# A nanobody against a Marinicauda S4 domain protein

The target is an RNA-binding S4 domain-containing protein from Marinicauda.

Target sequence: MPQALGIQPGHRRREGVSEAGLDKPSSQRCDLWLFRARFFKSRAAATRFVDAGHVRVDRFGQIQRIERASFAVRPADILIFVIGQTALRLRVEDLADRRGPAREAQALYERLDQTM

Starting nanobody, numbered sequentially rather than by an antibody scheme: QVQLVETGGGLVQTGGSLRLSCKASGRTDSIIYVGWFRQAPGKERDFVAKINWVYGRTTYADSVKGRFTISRDNASNMVYLLMNNLKPEDTAVYYCAANAYGSGSPYSYSGYTYWGQGTQVTVSS

This is the structural model for those sequences.
Amino acid sequence: MPQALGIQPGHRRREGVSEAGLDKPSSQRCDLWLFRARFFKSRAAATRFVDAGHVRVDRFGQIQRIERASFAVRPADILIFVIGQTALRLRVEDLADRRGPAREAQALYERLDQTM
Amino acid sequence: QVQLVETGGGLVQTGGSLRLSCKASGRTDSIIYVGWFRQAPGKERDFVAKINWVYGRTTYADSVKGRFTISRDNASNMVYLLMNNLKPEDTAVYYCAANAYGSGSPYSYSGYTYWGQGTQVTVSS
Repeated sequence: MPQALGIQPGHRRREGVSEAGLDKPSSQRCDLWLFRARFFKSRAAATRFVDAGHVRVDRFGQIQRIERASFAVRPADILIFVIGQTALRLRVEDLADRRGPAREAQALYERLDQTM
Repeated sequence: QVQLVETGGGLVQTGGSLRLSCKASGRTDSIIYVGWFRQAPGKERDFVAKINWVYGRTTYADSVKGRFTISRDNASNMVYLLMNNLKPEDTAVYYCAANAYGSGSPYSYSGYTYWGQGTQVTVSS
């Protein structure tokens, strides 16, 4: 069996790279995304909601129910769910690294369920 | 009330490079995406690239992927389009545009509310 003992000396690091996020994640847990997008006031509430099967995802034109809160959402996914009396159809536009203020959270999605 | 001004267009030979700049001013806190579009003579305005103003995620049209790079500097309210390995088919007027939240697809020019006046890029063979 080959040994994976070698340490590569040429670590490819870019010193001084801006906070522009050159290595952004390609997916994020659905419950975390919903919490950071401010659809739930706590992570635990988001987790329970998604685990209960209340969220559907449309990915590449195929709609499926999300079965676990850890399901990885991606940019371009469309999430479909109801909170209270509000039906929501959201395209994921980006993934957050924190739960910021409401204006910041609005950049994470585009609402597709509104006229206008 | 967002104003966008493009600069950096010009004449360049095939294989060359240009960097376009777009300065955003006014109520920039309403911007979700800034995009670049281009319009060749006799053609419709086509999507080139967009960047999430808040989070920095970038998206490219297939025809420019690997050759063009969109970036931003939020401290200066600037968005850039670095165009490498230019080809004659890249010749067009390039427009900077801002997509505000609310409605409209950020992949379509009809989803962008604010537009610059355009800058000409000409790639000679």

All structures and binding effects described here are computed, not measured.

## 1. Y55L

Y55L, in CDR2 of the starting nanobody, is predicted to diminish binding. Leucine keeps hydrophobic character but gives up the ring and hydroxyl. Neither version is placed reliably on the target, so contacts cannot explain the result. The starting sequence remains the template, the best design so far and the basis of the next mutant.

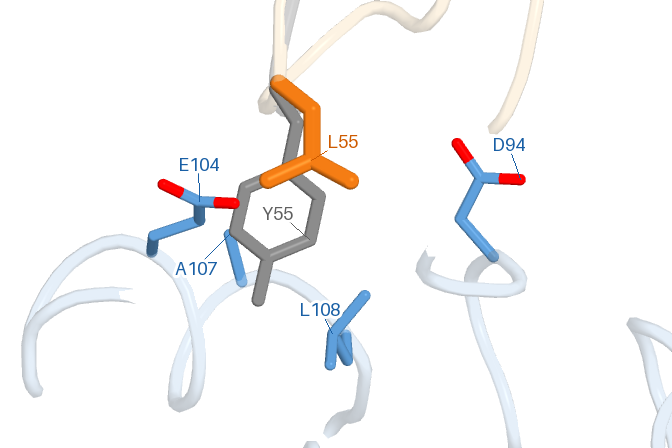
Y55L near target D94, E104, A107 and L108, with the template laid onto the mutant's pose (old side chain gray, new orange, target residues blue). Each close-up shows one of several predicted models, with close polar atoms joined by dashes; the description keeps to bonds found in a majority of the models.

## 2. N52V

The CDR2 mutant N52V scores below the template. A hydrogen-bonding amide becomes a branched hydrocarbon, but with both poses uncertain, no particular interaction can be blamed. The nanobody keeps N52.

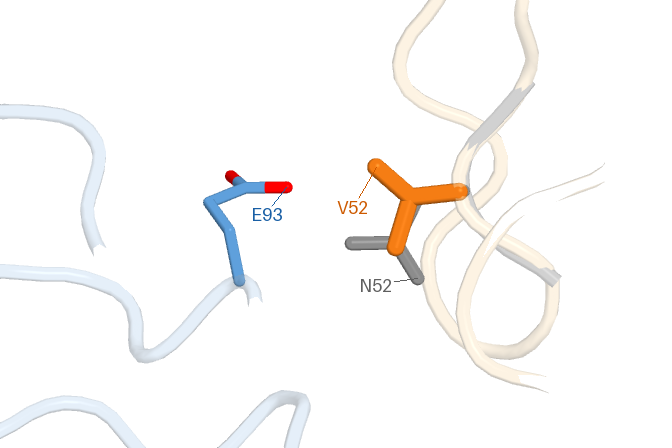
N52V near target E93, with the template laid onto the mutant's pose.

## 3. Y55N, Y101L and P106D

Y55N in CDR2, combined with Y101L and P106D in CDR3, is disfavored by the calculation. The mutant sheds two aromatic rings and trades a rigid proline for an acid. These effects cannot be separated, and there is still no dependable pose to interpret. None is kept.

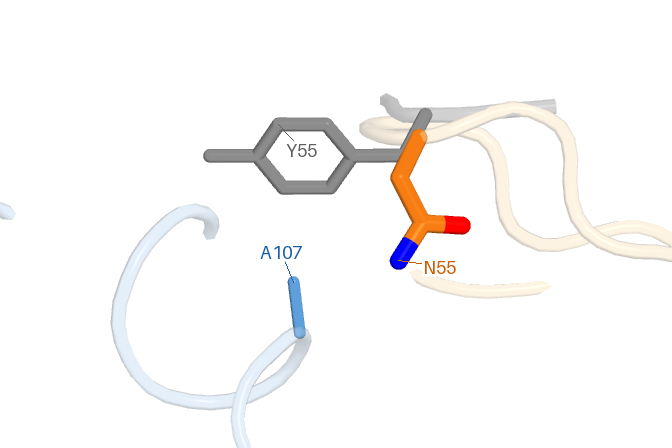
Y55N near target A107, with the template laid onto the mutant's pose.

## 4. I31L

I31L, in CDR1, is predicted to boost binding. The nanobody now takes a well-defined pose, although its L31 makes no consistent contact with the target. Since the two side chains differ only in branching, the benefit may be indirect, perhaps through loop shape. This mutant becomes the template.

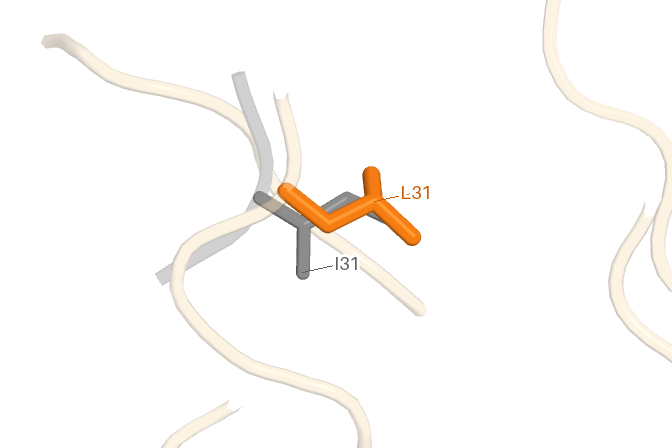
I31L, with no target residue near enough to be drawn.

## 5. Y101E

With Y101E in CDR3, predicted binding is essentially unchanged. The pose moves, but glutamate lies against target R103 and Q106, as tyrosine does. This patch apparently does not require a ring, and an acid beside the arginine brings no evident net gain. The template keeps Y101.

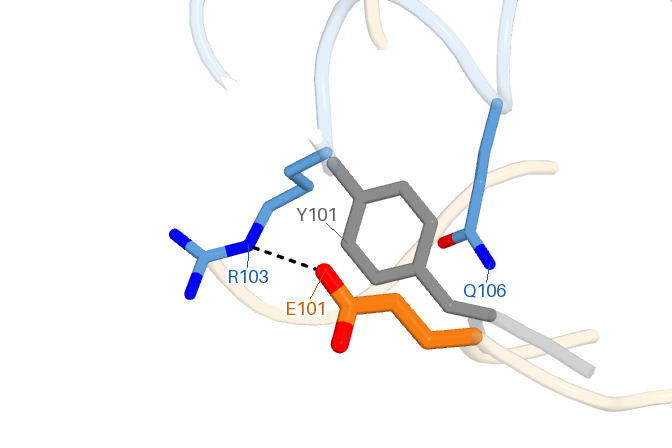
Y101E near target R103 and Q106, with the template laid onto the mutant's pose.

## 6. G56E

The CDR2 mutant G56E is predicted to bind much more weakly. Glycine only grazes target D94, whereas with glutamate the nanobody has no reliable placement. The new carboxylate may be repelled by that aspartate, or the loop may need glycine's small size and backbone freedom. Glycine stays.

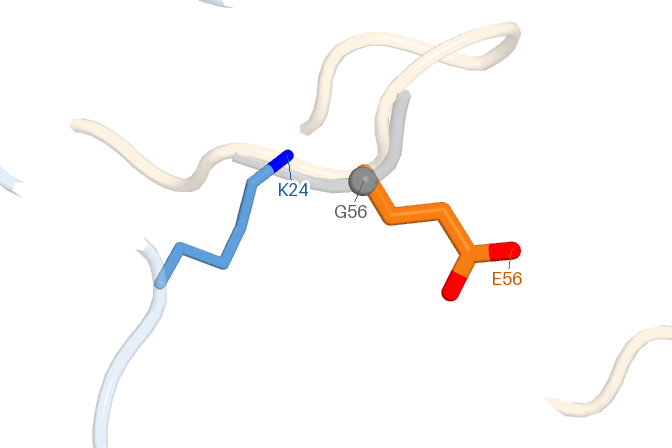
G56E near target K24, with the mutant laid onto the template's pose.

## 7. Y107D

Predicted binding is reduced by Y107D in CDR3. The tyrosine rests against target R91 and hydrogen-bonds to target E93, while the mutant's pose is uncertain. In this template, aspartate probably costs packing surface and brings a negative charge toward the target's glutamate. The mutation is dropped.

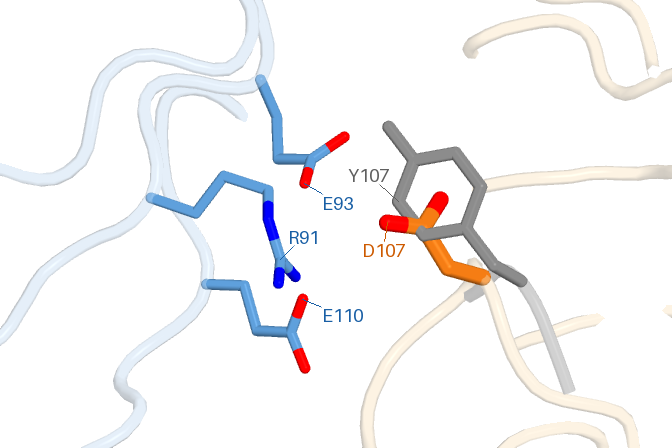
Y107D near target R91, E93 and E110, with the mutant laid onto the template's pose.

## 8. Y55N

Y55N on its own is strongly disfavored by the calculation. The template's Y55 lies across target D94, A96, E104, A107 and L108. It also hydrogen-bonds to the backbone of target E104 and, through its own backbone, to target K24. With asparagine, the defined pose is lost. A short amide probably cannot cover this partly nonpolar surface while reaching the same backbone partner. Tyrosine is retained.

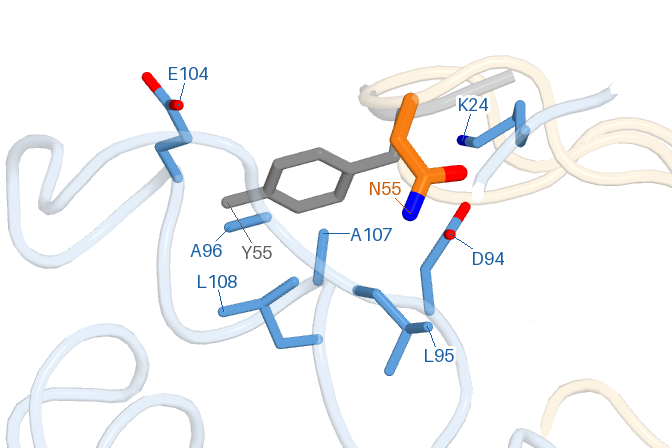
Y55N near target K24, D94, A96, E104, A107 and L108, with the mutant laid onto the template's pose.

## 9. S105A

S105A, in CDR3, improves predicted binding. Serine only brushes target E110 and alanine has no persistent contact, but the nanobody repositions. The backbones of its D29 and L31 gain hydrogen bonds to target R103, and its K50 forms a salt bridge with target E110. In exchange, nanobody Y55 loses its bond to target K24 and its packing against A96, and nanobody P106 leaves target E110.

The gain plausibly comes from these new polar pairings rather than from the alanine directly. S105A joins I31L in the template.

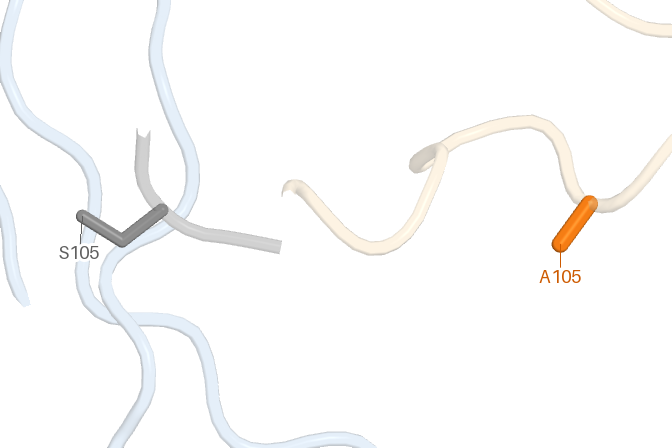
S105A, with the template laid onto the mutant's pose and no target residue near enough to be drawn.

## 10. R57L

The CDR2 mutant R57L scores far below the template. Arginine forms a salt bridge with target D94, hydrogen-bonds to the backbone of target E93 and lies against target P75 and D94. Leucine, in an altered pose, merely rests against E93 of the target. The lost interactions appear to outweigh any relief from removing a positive charge near target K24. Arginine stays.

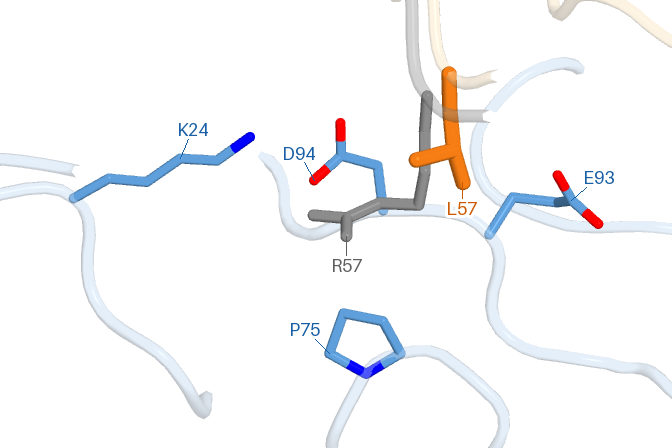
R57L with target K24, P75, E93 and D94.

## 11. Y33F

With Y33F in CDR1, the nanobody is predicted to bind more tightly. Tyrosine contacts target E93 and E110 and hydrogen-bonds to the backbone of target Y109. Phenylalanine gives up that bond and sits against target E93 and A107. A buried hydroxyl must repay the cost of shedding water, and this one may not. Y33F enters the template.

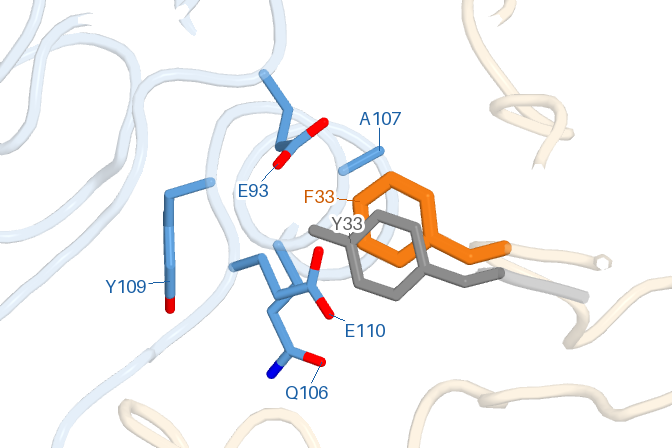
Y33F with target E93, Q106, A107, Y109 and E110.

## 12. S110T

S110T, in CDR3, leaves predicted binding about the same. Serine lies against target R111, whereas threonine only skims target Q106. Meanwhile, nanobody Y107 gains contact with target I83. These small changes may offset each other, and the template keeps serine.

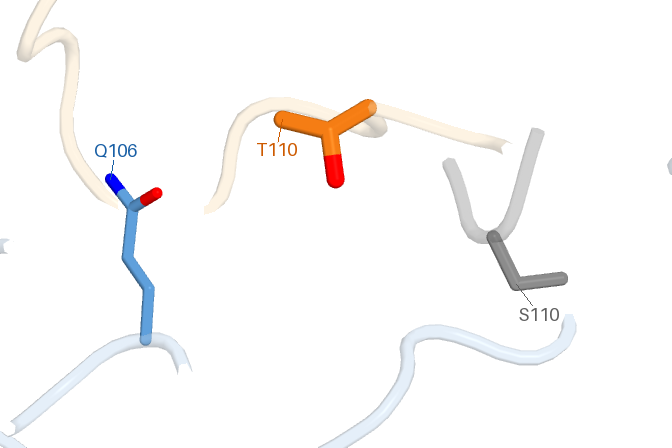
S110T near target Q106, with the template laid onto the mutant's pose.

## 13. F33Y, Y107F and Y112S

Together, F33Y in CDR1 and Y107F and Y112S in CDR3 are predicted to diminish binding. The pose changes, and the restored Y33 trades packing against target E93 and A107 for a glancing contact with E110.

Nanobody Y107, which by now lies against target F39, T86 and L88 with a backbone hydrogen bond to R111, becomes a phenylalanine that contacts target F39 and I83 without that bond. Y112S removes a marginal contact with target E110, while the backbone of nanobody G102 gains a hydrogen bond to target Q106.

Reversing the favorable Y33F probably contributes, but no mutation is isolated here. The template stands.

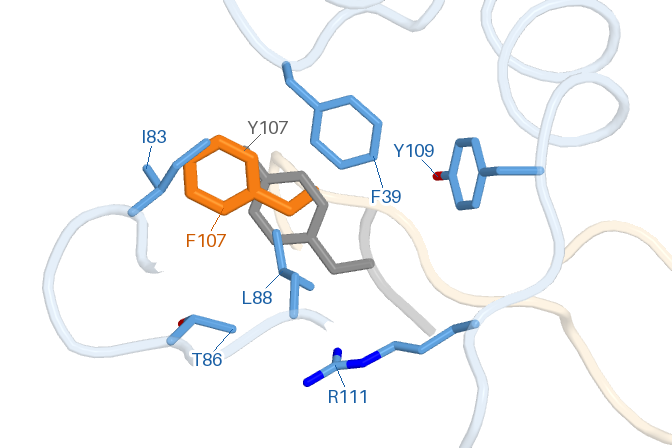
Y107F with target F39, I83, T86, L88, Y109 and R111.

## 14. Y101T, G102Y and Y107D

The CDR3 mutant carrying Y101T, G102Y and Y107D scores about level with the template. Nanobody T101 loses the tyrosine's contact with target A102, stays against R103 and hydrogen-bonds to Q106. Where glycine has no stable partner, nanobody Y102 lies against target Q106, bonds to it through its own backbone and hydrogen-bonds to target Y109.

Nanobody D107 forfeits the ring's packing and the backbone bond, keeping only faint contact with target T86 and R111. Elsewhere, nanobody F37 and P106 meet target M116 and F39, respectively. The gains may compensate for the loss at position 107. The mutations are not carried forward.

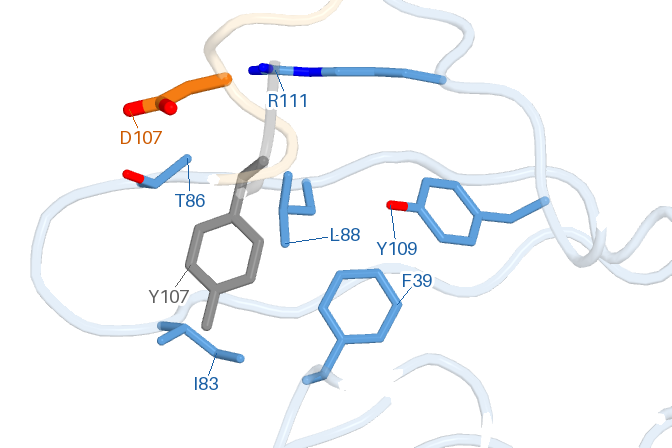
Y107D with target F39, I83, T86, L88, Y109 and R111.

## 15. N99Q, G102V and Y107F

The CDR3 combination N99Q, G102V and Y107F is favored by the calculation. The template's N99 and G102 have no lasting target contacts. In the mutant, Q99 just reaches target E110, and the V102 backbone hydrogen-bonds to target Q106. Nanobody F107 keeps the backbone bond to target R111 and the contact with T86, exchanging target F39 and L88 for I83.

Valine may stiffen the loop while phenylalanine suits the largely nonpolar patch, but credit belongs to the set. All three mutations are kept.

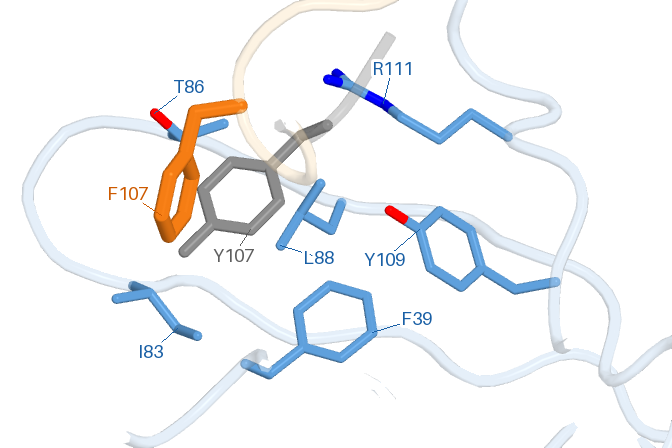
Y107F with target F39, I83, T86, L88, Y109 and R111.

## The final design

The best design carries I31L, Y33F, N99Q, G102V, S105A and Y107F. It has a confidently modelled interface and is predicted to bind far more tightly than the starting nanobody.

Final sequence: QVQLVETGGGLVQTGGSLRLSCKASGRTDSLIFVGWFRQAPGKERDFVAKINWVYGRTTYADSVKGRFTISRDNASNMVYLLMNNLKPEDTAVYYCAAQAYVSGAPFSYSGYTYWGQGTQVTVSS

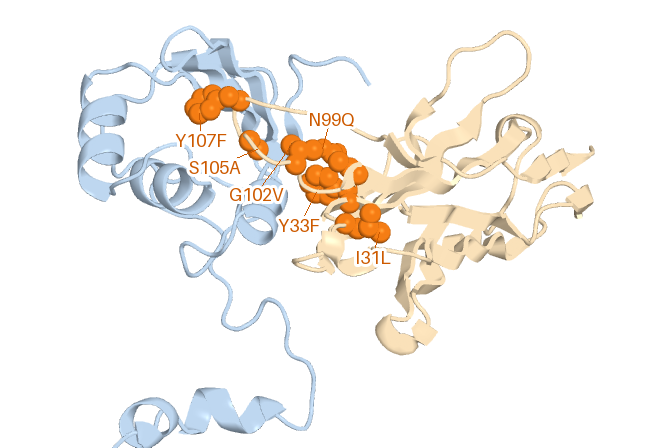
The final complex, with the target pale blue, the nanobody pale orange and the side chains that differ from the start as orange spheres.

## What this target wants from a binder

In CDR2, the predictions favor tyrosine at 55, spanning target D94, E104, A107 and L108, and arginine at 57, paired with target D94. Glycine is preferred to glutamate between them. Nanobody K50 extends the charge complementarity through salt bridges to target E93 and E110, although no mutant tests it.

In CDR1, they favor leucine at 31 and phenylalanine at 33, whose ring lies against target E93, A107, Y109 and E110. The loop's backbone hydrogen-bonds to R103 in the target's helix.

In CDR3, they favor a small alanine at 105 and, as a group, glutamine at 99, valine at 102 and phenylalanine at 107. This loop offers backbone hydrogen bonds to target Q106 and R111 and nonpolar packing against target F39, I83 and T86. Nanobody position 101 appears tolerant.

The calculations argue most strongly against glutamate at nanobody position 56, a short amide at 55 and a hydrophobic replacement for the arginine at 57. Aspartate alone at 107 is also disfavored. Overall, they favor preserving the CDR2 anchors while making modest changes to the loops around them.